The starting design is an antibody Fv modelled against a RepL domain-containing plasmid replication protein from Methylophaga.

Target: MSKNDYFSDNHWDRLLDIVISTGQVDDLSTTALDVLNRISDNGDPTTYVSLVQLHELKQKTGKKYSSVFRAISELVQAEIIIHRYDIDASVYMLHPRLIHTLTRMVS

Starting design: VH: QVQLQESGPGLVKPSETLSLTCSVSGGSISRFYWTWIRQPPGKGLEWVGYIYRGRSTNYNPSLKSRITISVAPSKNHFSLELTSMTAADTAVYYCARSMTLDLNILGYWGQGTLVTVSS VL: DIVMTQSPVSLPVTPGEPASISCNSSQSVEDSDGDDWLDWYLQKPGQSPKLMIYLADVRAFGVPDRFSGSGSGTDFTLKISRVEAEDVGVYYCMQSLQTPYTFGPGTRVDIK

Co-folded model of the target and the binder:
């Protein structure tokens, strides 16, 4: 498997499309979906890490910071992402549950 | 994991300069807000000041002529110097890091170090 | 300077009962986007302060859901739905809208 296979433009997007189409995220707010979309746009297909600053999420959603933080909490509680506050509040990881699913689908 | 540790003298003579250092693990000193807070024994909390991204400082006006907050990026430390110490400056001194790069919300605190001003 | 006040000064509680702490600011701590820059800290006996609630109503990670924040502008409340023994300590509100950042005088929560 070449390095370029891991860096396809749509890797996180295809996984998220599948997760959304299964209805697992039906209970997510519109703000949470906008946040997820912005995080996935920066998602590294090899490390499953996304680096997105909070002001970028604020701009994307048009919402105040408290709404952005609540949206992140929705995604964390739904086990879609892990928010690495312990490293840097701009660091997000695709949840291991979804990484396992993605790995099987790509192989 | 983010950890902060204050170090410096526990005893300072009146009129001398206090020098405290906060050693940091978890996050570059060139990022975030880095804040000093103090608490006189048995009393409330007082914000001393911060340094943002290793260069932009803001000091409590009640202390500002006596405060210097600076960074040592090679050691991942930041420091407080407070000149002309008096008994009123006796307090536990805390260092803190912001929760995020952009927002000065005090998410991580050191254990604190008591500084006593006496002859 | 924005002056912060808190009430009550001391709050004796029985485990399992609710508790409510008020914080008021001398001027609005709401920014132009509608965020209220009001944070709550708990200082347990012999420990450093710990962030509990930020932006008035957002619970910090690892803080139990029995804690909640509410309010806007100048009037804010921290609630504990069912107090536990580990919740004892001094609760401080702090505004971070404008420098100098200022703390309330604290509310001591203790088991009666």
């Amino acid at each position: 498997m070449s390095k370029n296979d891991y860096f396809s433009d749509n890797h996180w997007d295809r996984l998220l499309d599948i997760v959304i189409s299964t209805g697992q995220v039906d209970d997510l707010s519109t703000t949470a979906l906008d946040v997820l979309n912005r995080i996935s746009d920066n998602g590294d297909p090899t490390t499953y890490v996304s680096l997105v600053q909070l002001h970028e999420l604020k701009q994307k959603t048009g919402k105040k910071y408290s709404s952005v933080f609540r949206a992140i909490s929705e995604l964390v509680q739904a086990e879609i992402i892990i928010h690495r506050y312990d490293i840097d509040a701009s660091v997000y990881m695709l949840h291991p549950r979804l990484i396992h699913t993605l790995t099987r689908m790509v192989s | 994991q983010v950890q902060l540790q204050e170090s410096g003298p526990g005893l300072v003579k009146p009129s001398e300069t206090l020098s405290l250092t906060c050693s940091v693990s978890g996050g570059s000193i060139s990022r975030f807000y880095w804040t000093w807070i103090r608490q006189p024994p048995g009393k409330g909390l007082e914000w001393v000041g911060y340094i943002y991204r290793g260069r932009s400082t803001n000091y409590n006006p009640s202390l500002k002529s006596r405060i210097t907050i600076s960074v040592a990026p090679s050691k991942n430390h930041f420091s407080l110097e407070l000149t002309s110490m008096t008994a009123a400056d006796t307090a536990v001194y805390y260092c803190a890091r912001s929760m995020t790069l952009d927002l000065n919300i005090l998410g991580y605190w050191g254990q604190g170090t008591l500084v006593t001003v006496s002859s | 300077d924005i002056v912060m006040t808190q009430s009550p000064v001391s709050l004796p509680v029985t485990p399992g009962e609710p508790a409510s702490i008020s914080c008021n600011s001398s001027q609005s701590v709401e920014d132009s986007d509608g965020d209220d820059w009001l944070d709550w800290y708990l200082q347990k006996p012999g420990q450093s302060p710990k962030l509990m609630i930020y932006l008035a109503d957002v619970r910090a990670f690892g803080v139990p859901d029995r804690f909640s924040g509410s309010g806007s502008g100048t009037d804010f409340t921290l609630k504990i739905s069912r107090v536990e023994a580990e919740d004892v300590g001094v609760y401080y509100c702090m505004q971070s809208l404008q420098t100098p950042y200022t703390f309330g005088p604290g509310t001591r929560v203790d088991i009666k």

HC and LC mark the heavy and light chains, each numbered sequentially, and unprefixed residues are the target's. All structures and effects come from computation, not experiment.

The HC CDR3 lies across helical L54, H55, Y65 and F69 and reaches the loop from Y85 to A89. The LC CDR1 and CDR2 cover Y65, S66 and F69, with salt bridges to K58 and R70. This design is the first baseline.

Trial 1 makes HC M99->Q and T100->N in CDR3, and the variant ranks about level with the baseline for predicted binding. HC Q99 only grazes F69 and Y85, where methionine packed, and HC N100 keeps L54 but loses F69 and A89. New packing of LC V58 on F69 may compensate. Neither substitution is retained.

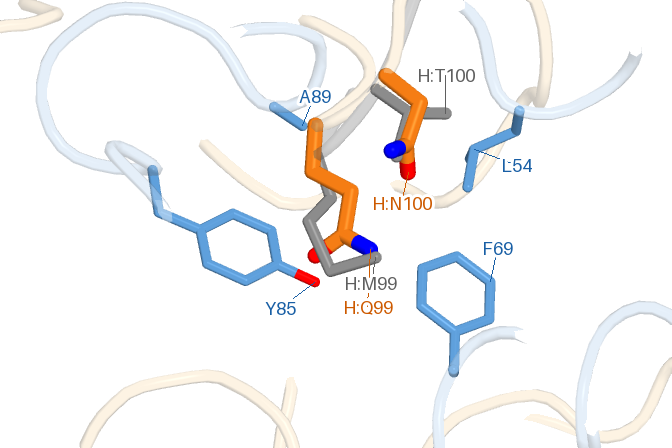
HC M99->Q and T100->N near L54, F69, Y85 and A89, with old side chains gray, new ones orange and target residues blue. Dashes in these pictures mark polar contacts in a single prediction; some don't hold up in repeat predictions, and the text doesn't count them.

Trial 2 combines HC D102->P in CDR3 with LC D33->N and G34->R in CDR1, and the variant is predicted to bind far worse. No reliable pose emerges. In the baseline, HC D102 hydrogen-bonds to H55, LC D33 pairs with K58, and the LC G34 backbone bonds to K64. Proline cannot replace the aspartate's bond, and the LC changes may repel the lysines.

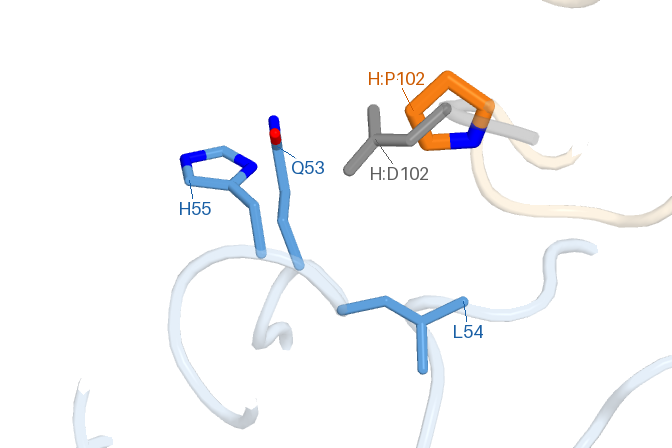
HC D102->P near Q53, L54 and H55, overlaid on the baseline pose.

In trial 3, with HC D102->P and LC L55->Q in CDR2, binding is likely to be much poorer. The model cannot place this variant with confidence. Besides giving up the H55 bond, it puts an amide where leucine packed on Y65, S66 and F69, probably a poor match for the two rings.

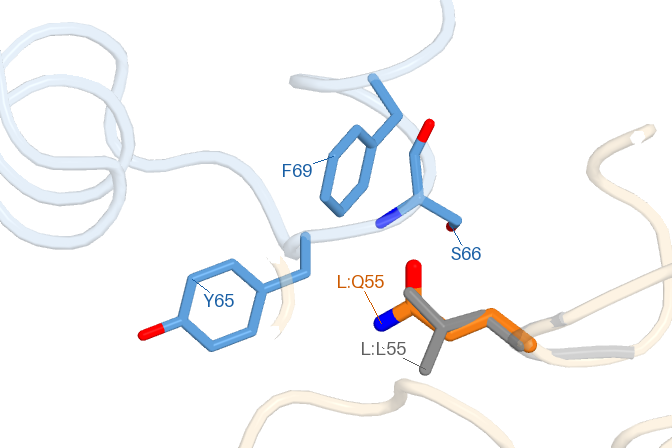
LC L55->Q near Y65, S66 and F69, overlaid on the baseline pose.

For trial 4, HC Y108->Q in CDR3 with LC D35->S in CDR1 and D57->Y in CDR2, predicted binding strength shrinks sharply. The pose is uncertain. Originally HC Y108 bonds to the Y85 backbone, LC D35 to the Y65 backbone and S66, and LC D57 pairs with R70. Removing both carboxylates plausibly loosens the hold on this helix.

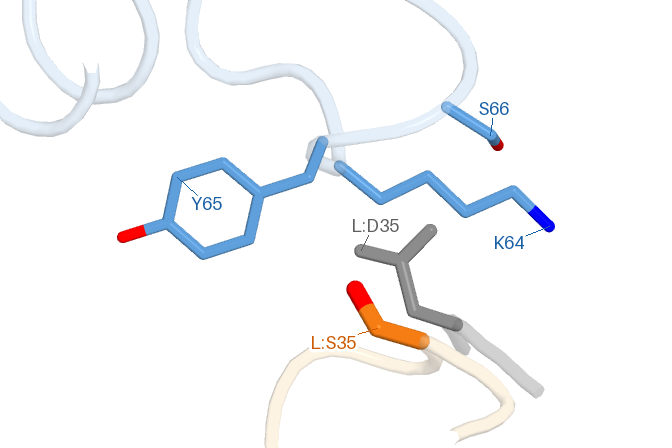
LC D35->S near K64, Y65 and S66.

When HC T100->K and D102->H are modelled in trial 5, the complex is strongly destabilized. No dependable pose results. Lysine brings a long, charged chain to threonine's nonpolar contacts with L54, F69 and A89, and histidine may not reproduce the bond to H55.

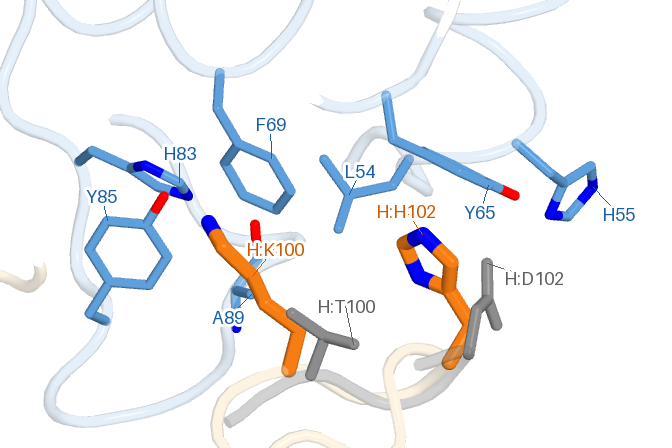
HC T100->K and D102->H near L54, H55, F69 and A89, overlaid on the baseline pose.

In trial 6, the predicted effect of HC L101->G in CDR3 with framework LC Y54->F is positive. Glycine gives up leucine's packing on D88, while phenylalanine packs on F69 as tyrosine did. These contacts do not explain the gain, although removing a hydrocarbon side chain from beside a carboxylate may help. Both substitutions enter the baseline, in which HC R31 forms a salt bridge with D88.

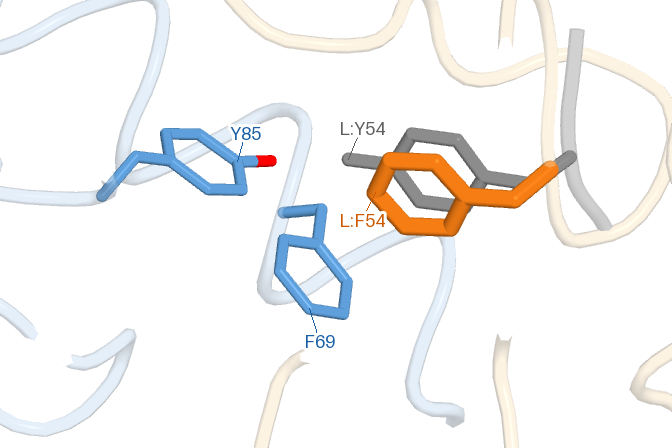
LC Y54->F near F69 and Y85.

Trial 7 makes HC R31->H in CDR1 with LC D35->H and L55->R, and predicted binding ranks far below the baseline. The variant has no well-defined pose. It probably forfeits the D88 salt bridge and the LC D35 hydrogen bonds, and it sets a charge against Y65 and F69.

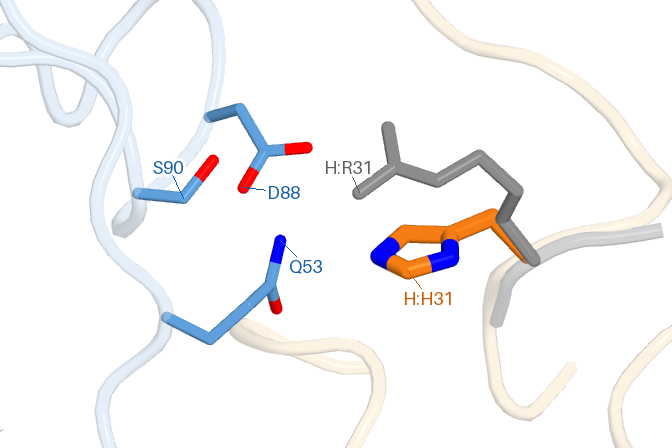
HC R31->H near Q53, D88 and S90, overlaid on the baseline pose.

Trial 8 combines HC F32->R in CDR1, HC L103->D in CDR3 and LC L55->A, and the variant is expected to bind far worse. Its placement is unresolved. HC F32 packed on D88, and both leucines covered Y65 and F69. Charging one leucine position and shortening the other probably strips that cover.

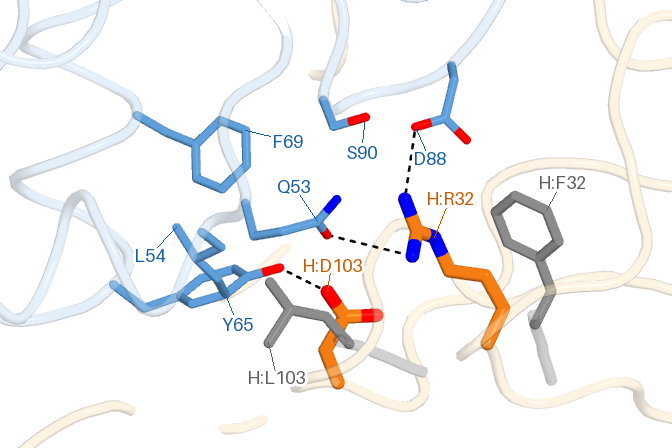
HC F32->R and L103->D near L54, Y65, F69 and D88.

In trial 9, with HC D102->S, HC L103->I and LC L55->Y, binding is likely to be poorer. Tyrosine preserves leucine's contacts, but serine loses the bonds to the L54 and H55 backbone, and isoleucine keeps F69 without L54 or Y65. HC F32 also leaves D88. The losses suggest that reach and shape matter in CDR3.

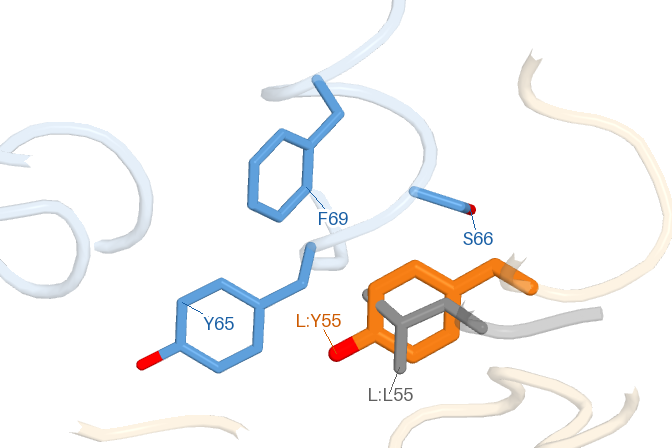
LC L55->Y near Y65, S66 and F69.

For trial 10, HC F32->L and T100->N with LC F54->N, predicted binding strength declines. HC L32 loses D88, HC N100 loses A89, and LC N54 only brushes F69. HC R97 replaces HC R31 as the D88 partner, and LC D33 stops packing on K58. HC T100->N was tolerated in trial 1, so the lost aromatic rings are the likelier cause.

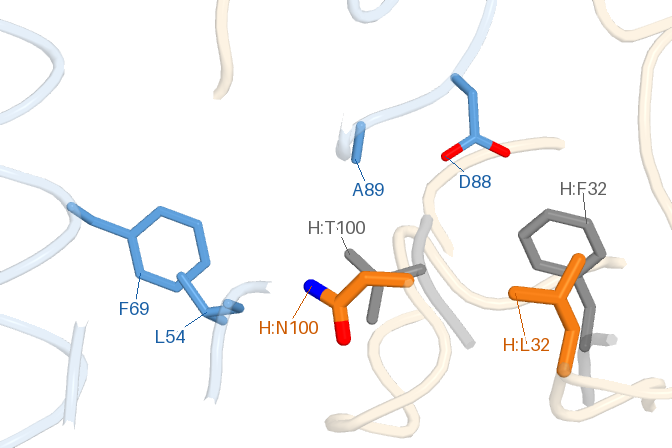
HC F32->L and T100->N near L54, F69, D88 and A89.

When HC F32->L and LC D35->L are modelled in trial 11, the complex is greatly destabilized. No credible pose is found. Leucine's side chain cannot accept the hydrogen bonds from Y65 and S66. The milder loss with HC F32->L in trial 10 points toward LC D35->L, without isolating it.

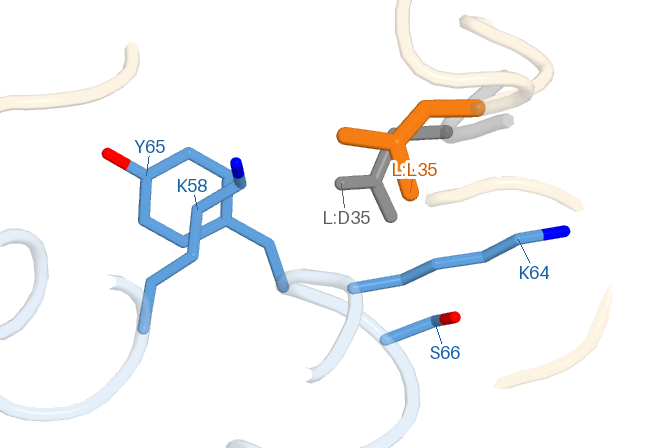
LC D35->L near K58, K64, Y65 and S66.

In trial 12, the predicted effect of HC M99->I and Y108->R with LC F61->M in CDR2 is positive. Isoleucine keeps F69 and Y85 and adds packing and a backbone-to-backbone hydrogen bond with A89. Arginine bonds to the D86 backbone in place of Y85, and methionine packs on D86 as well as Y85. HC T100 gains bonds to D88 and S90, and LC F54 reaches Y85. A closer fit to this acidic loop probably underlies the gain, and all three substitutions join the baseline.

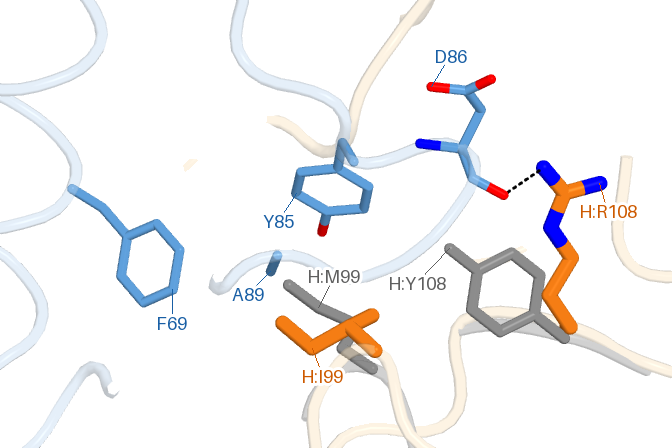
HC M99->I and Y108->R near F69, Y85, D86 and A89.

Trial 13 makes HC D102->G and L103->F with LC D57->N, and predicted binding ranks far below the baseline. Phenylalanine keeps leucine's partners, but glycine loses L54 and H55, and the R70 salt bridge becomes a hydrogen bond. HC T100 loses its bonds to D88 and S90, and HC I99 its packing on A89, suggesting that CDR3 shifts.

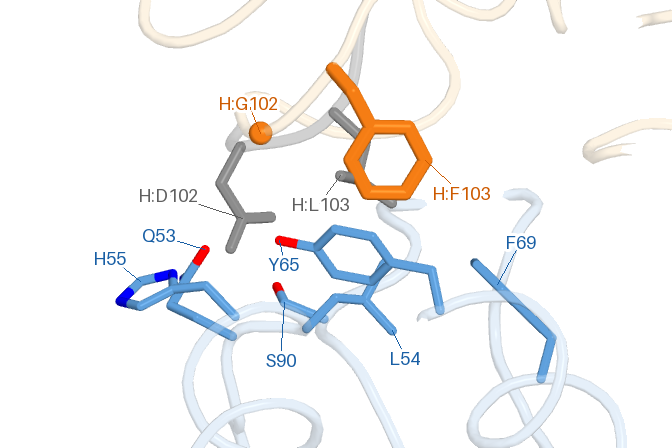
HC D102->G and L103->F near L54, H55, Y65 and F69.

Trial 14 combines HC T100->F and L103->I with LC W37->F in CDR1, and the variant is predicted to bind far worse. HC F100 adds packing on F69 and Y85 but loses threonine's hydrogen bonds, HC I103 loses F69, and LC F37 stays on Y65. Bonds from HC I99 to A89 and HC R97 to the I87 backbone also disappear. Despite new contacts with H55 and the Y85 backbone, the added bulk appears to disturb the fit to the loop.

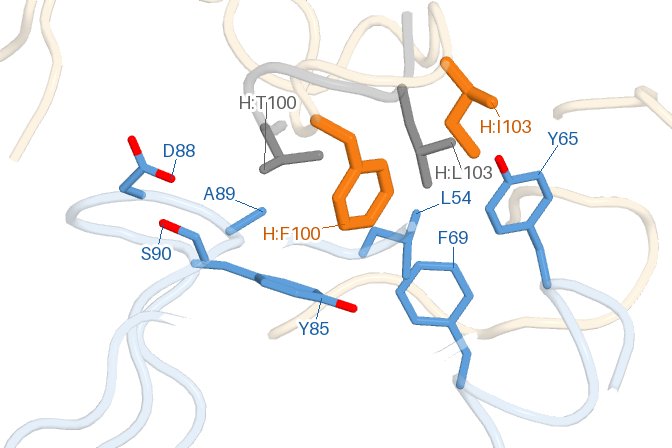
HC T100->F and L103->I near L54, F69, D88, A89 and S90.

In trial 15, with LC D33->W and V58->L in CDR2, binding is likely to be poorer. Leucine keeps valine's contacts with S66 and F69. Tryptophan spreads over K58, G62, K63 and K64 but loses the K58 salt bridge, suggesting that charge suits this lysine-rich patch better than bulk.

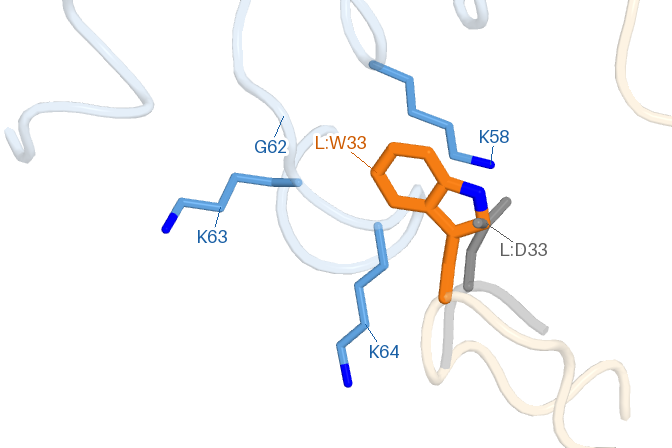
LC D33->W near K58, G62, K63 and K64.

For trial 16, HC F32->V with LC D35->L and F54->M, predicted binding strength falls steeply. The pose cannot be trusted. The variant removes the rings that packed on D88, F69 and Y85, along with the carboxylate that bonded to Y65 and S66, and any of these losses could contribute.

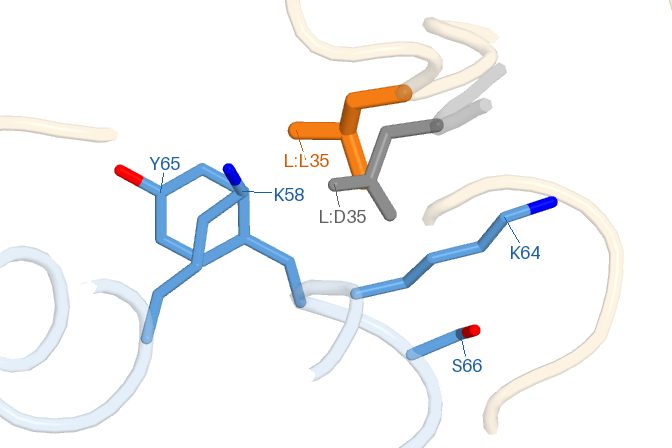
LC D35->L near K58, K64, Y65 and S66.

The best design is that of trial 12, carrying HC M99->I, L101->G and Y108->R with LC Y54->F and F61->M. Its predicted binding is far better than that of the start, and its interface is modelled with moderate confidence.

Final design: VH: QVQLQESGPGLVKPSETLSLTCSVSGGSISRFYWTWIRQPPGKGLEWVGYIYRGRSTNYNPSLKSRITISVAPSKNHFSLELTSMTAADTAVYYCARSITGDLNILGRWGQGTLVTVSS VL: DIVMTQSPVSLPVTPGEPASISCNSSQSVEDSDGDDWLDWYLQKPGQSPKLMIFLADVRAMGVPDRFSGSGSGTDFTLKISRVEAEDVGVYYCMQSLQTPYTFGPGTRVDIK

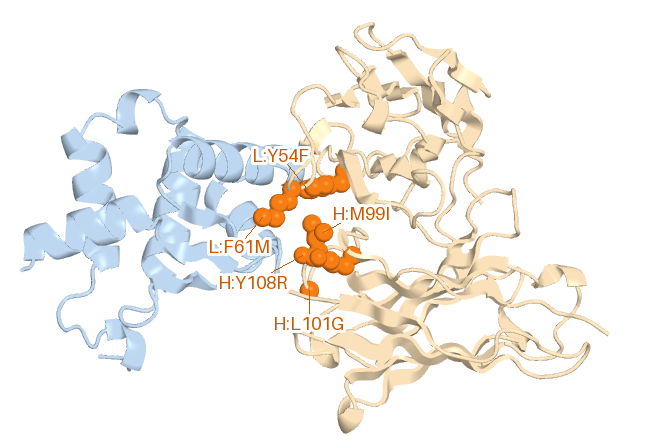
The final complex, with the target pale blue, the binder pale orange and side chains that differ from the start as orange spheres.

Because substitutions were always made together, individual preferences remain inferences. The predictions favor nonpolar cover for L54, Y65 and F69, supplied by leucines at HC 103 and LC 55 and aromatic rings at LC 37 and LC 54. Around this patch they favor aspartates at HC 102 for L54 and H55, LC 35 for Y65 and S66, LC 33 for K58, and LC 57 for R70. Along the Y85 to S90 stretch, they favor isoleucine at HC 99, a small hydrogen-bonding threonine at HC 100, glycine at HC 101, phenylalanine at HC 32, methionine at LC 61, and arginines at HC 31, 97 and 108. They disfavor removing those aspartates, placing charged or small polar side chains against Y65 and F69, and trading hydrogen bonds or salt bridges for bulk.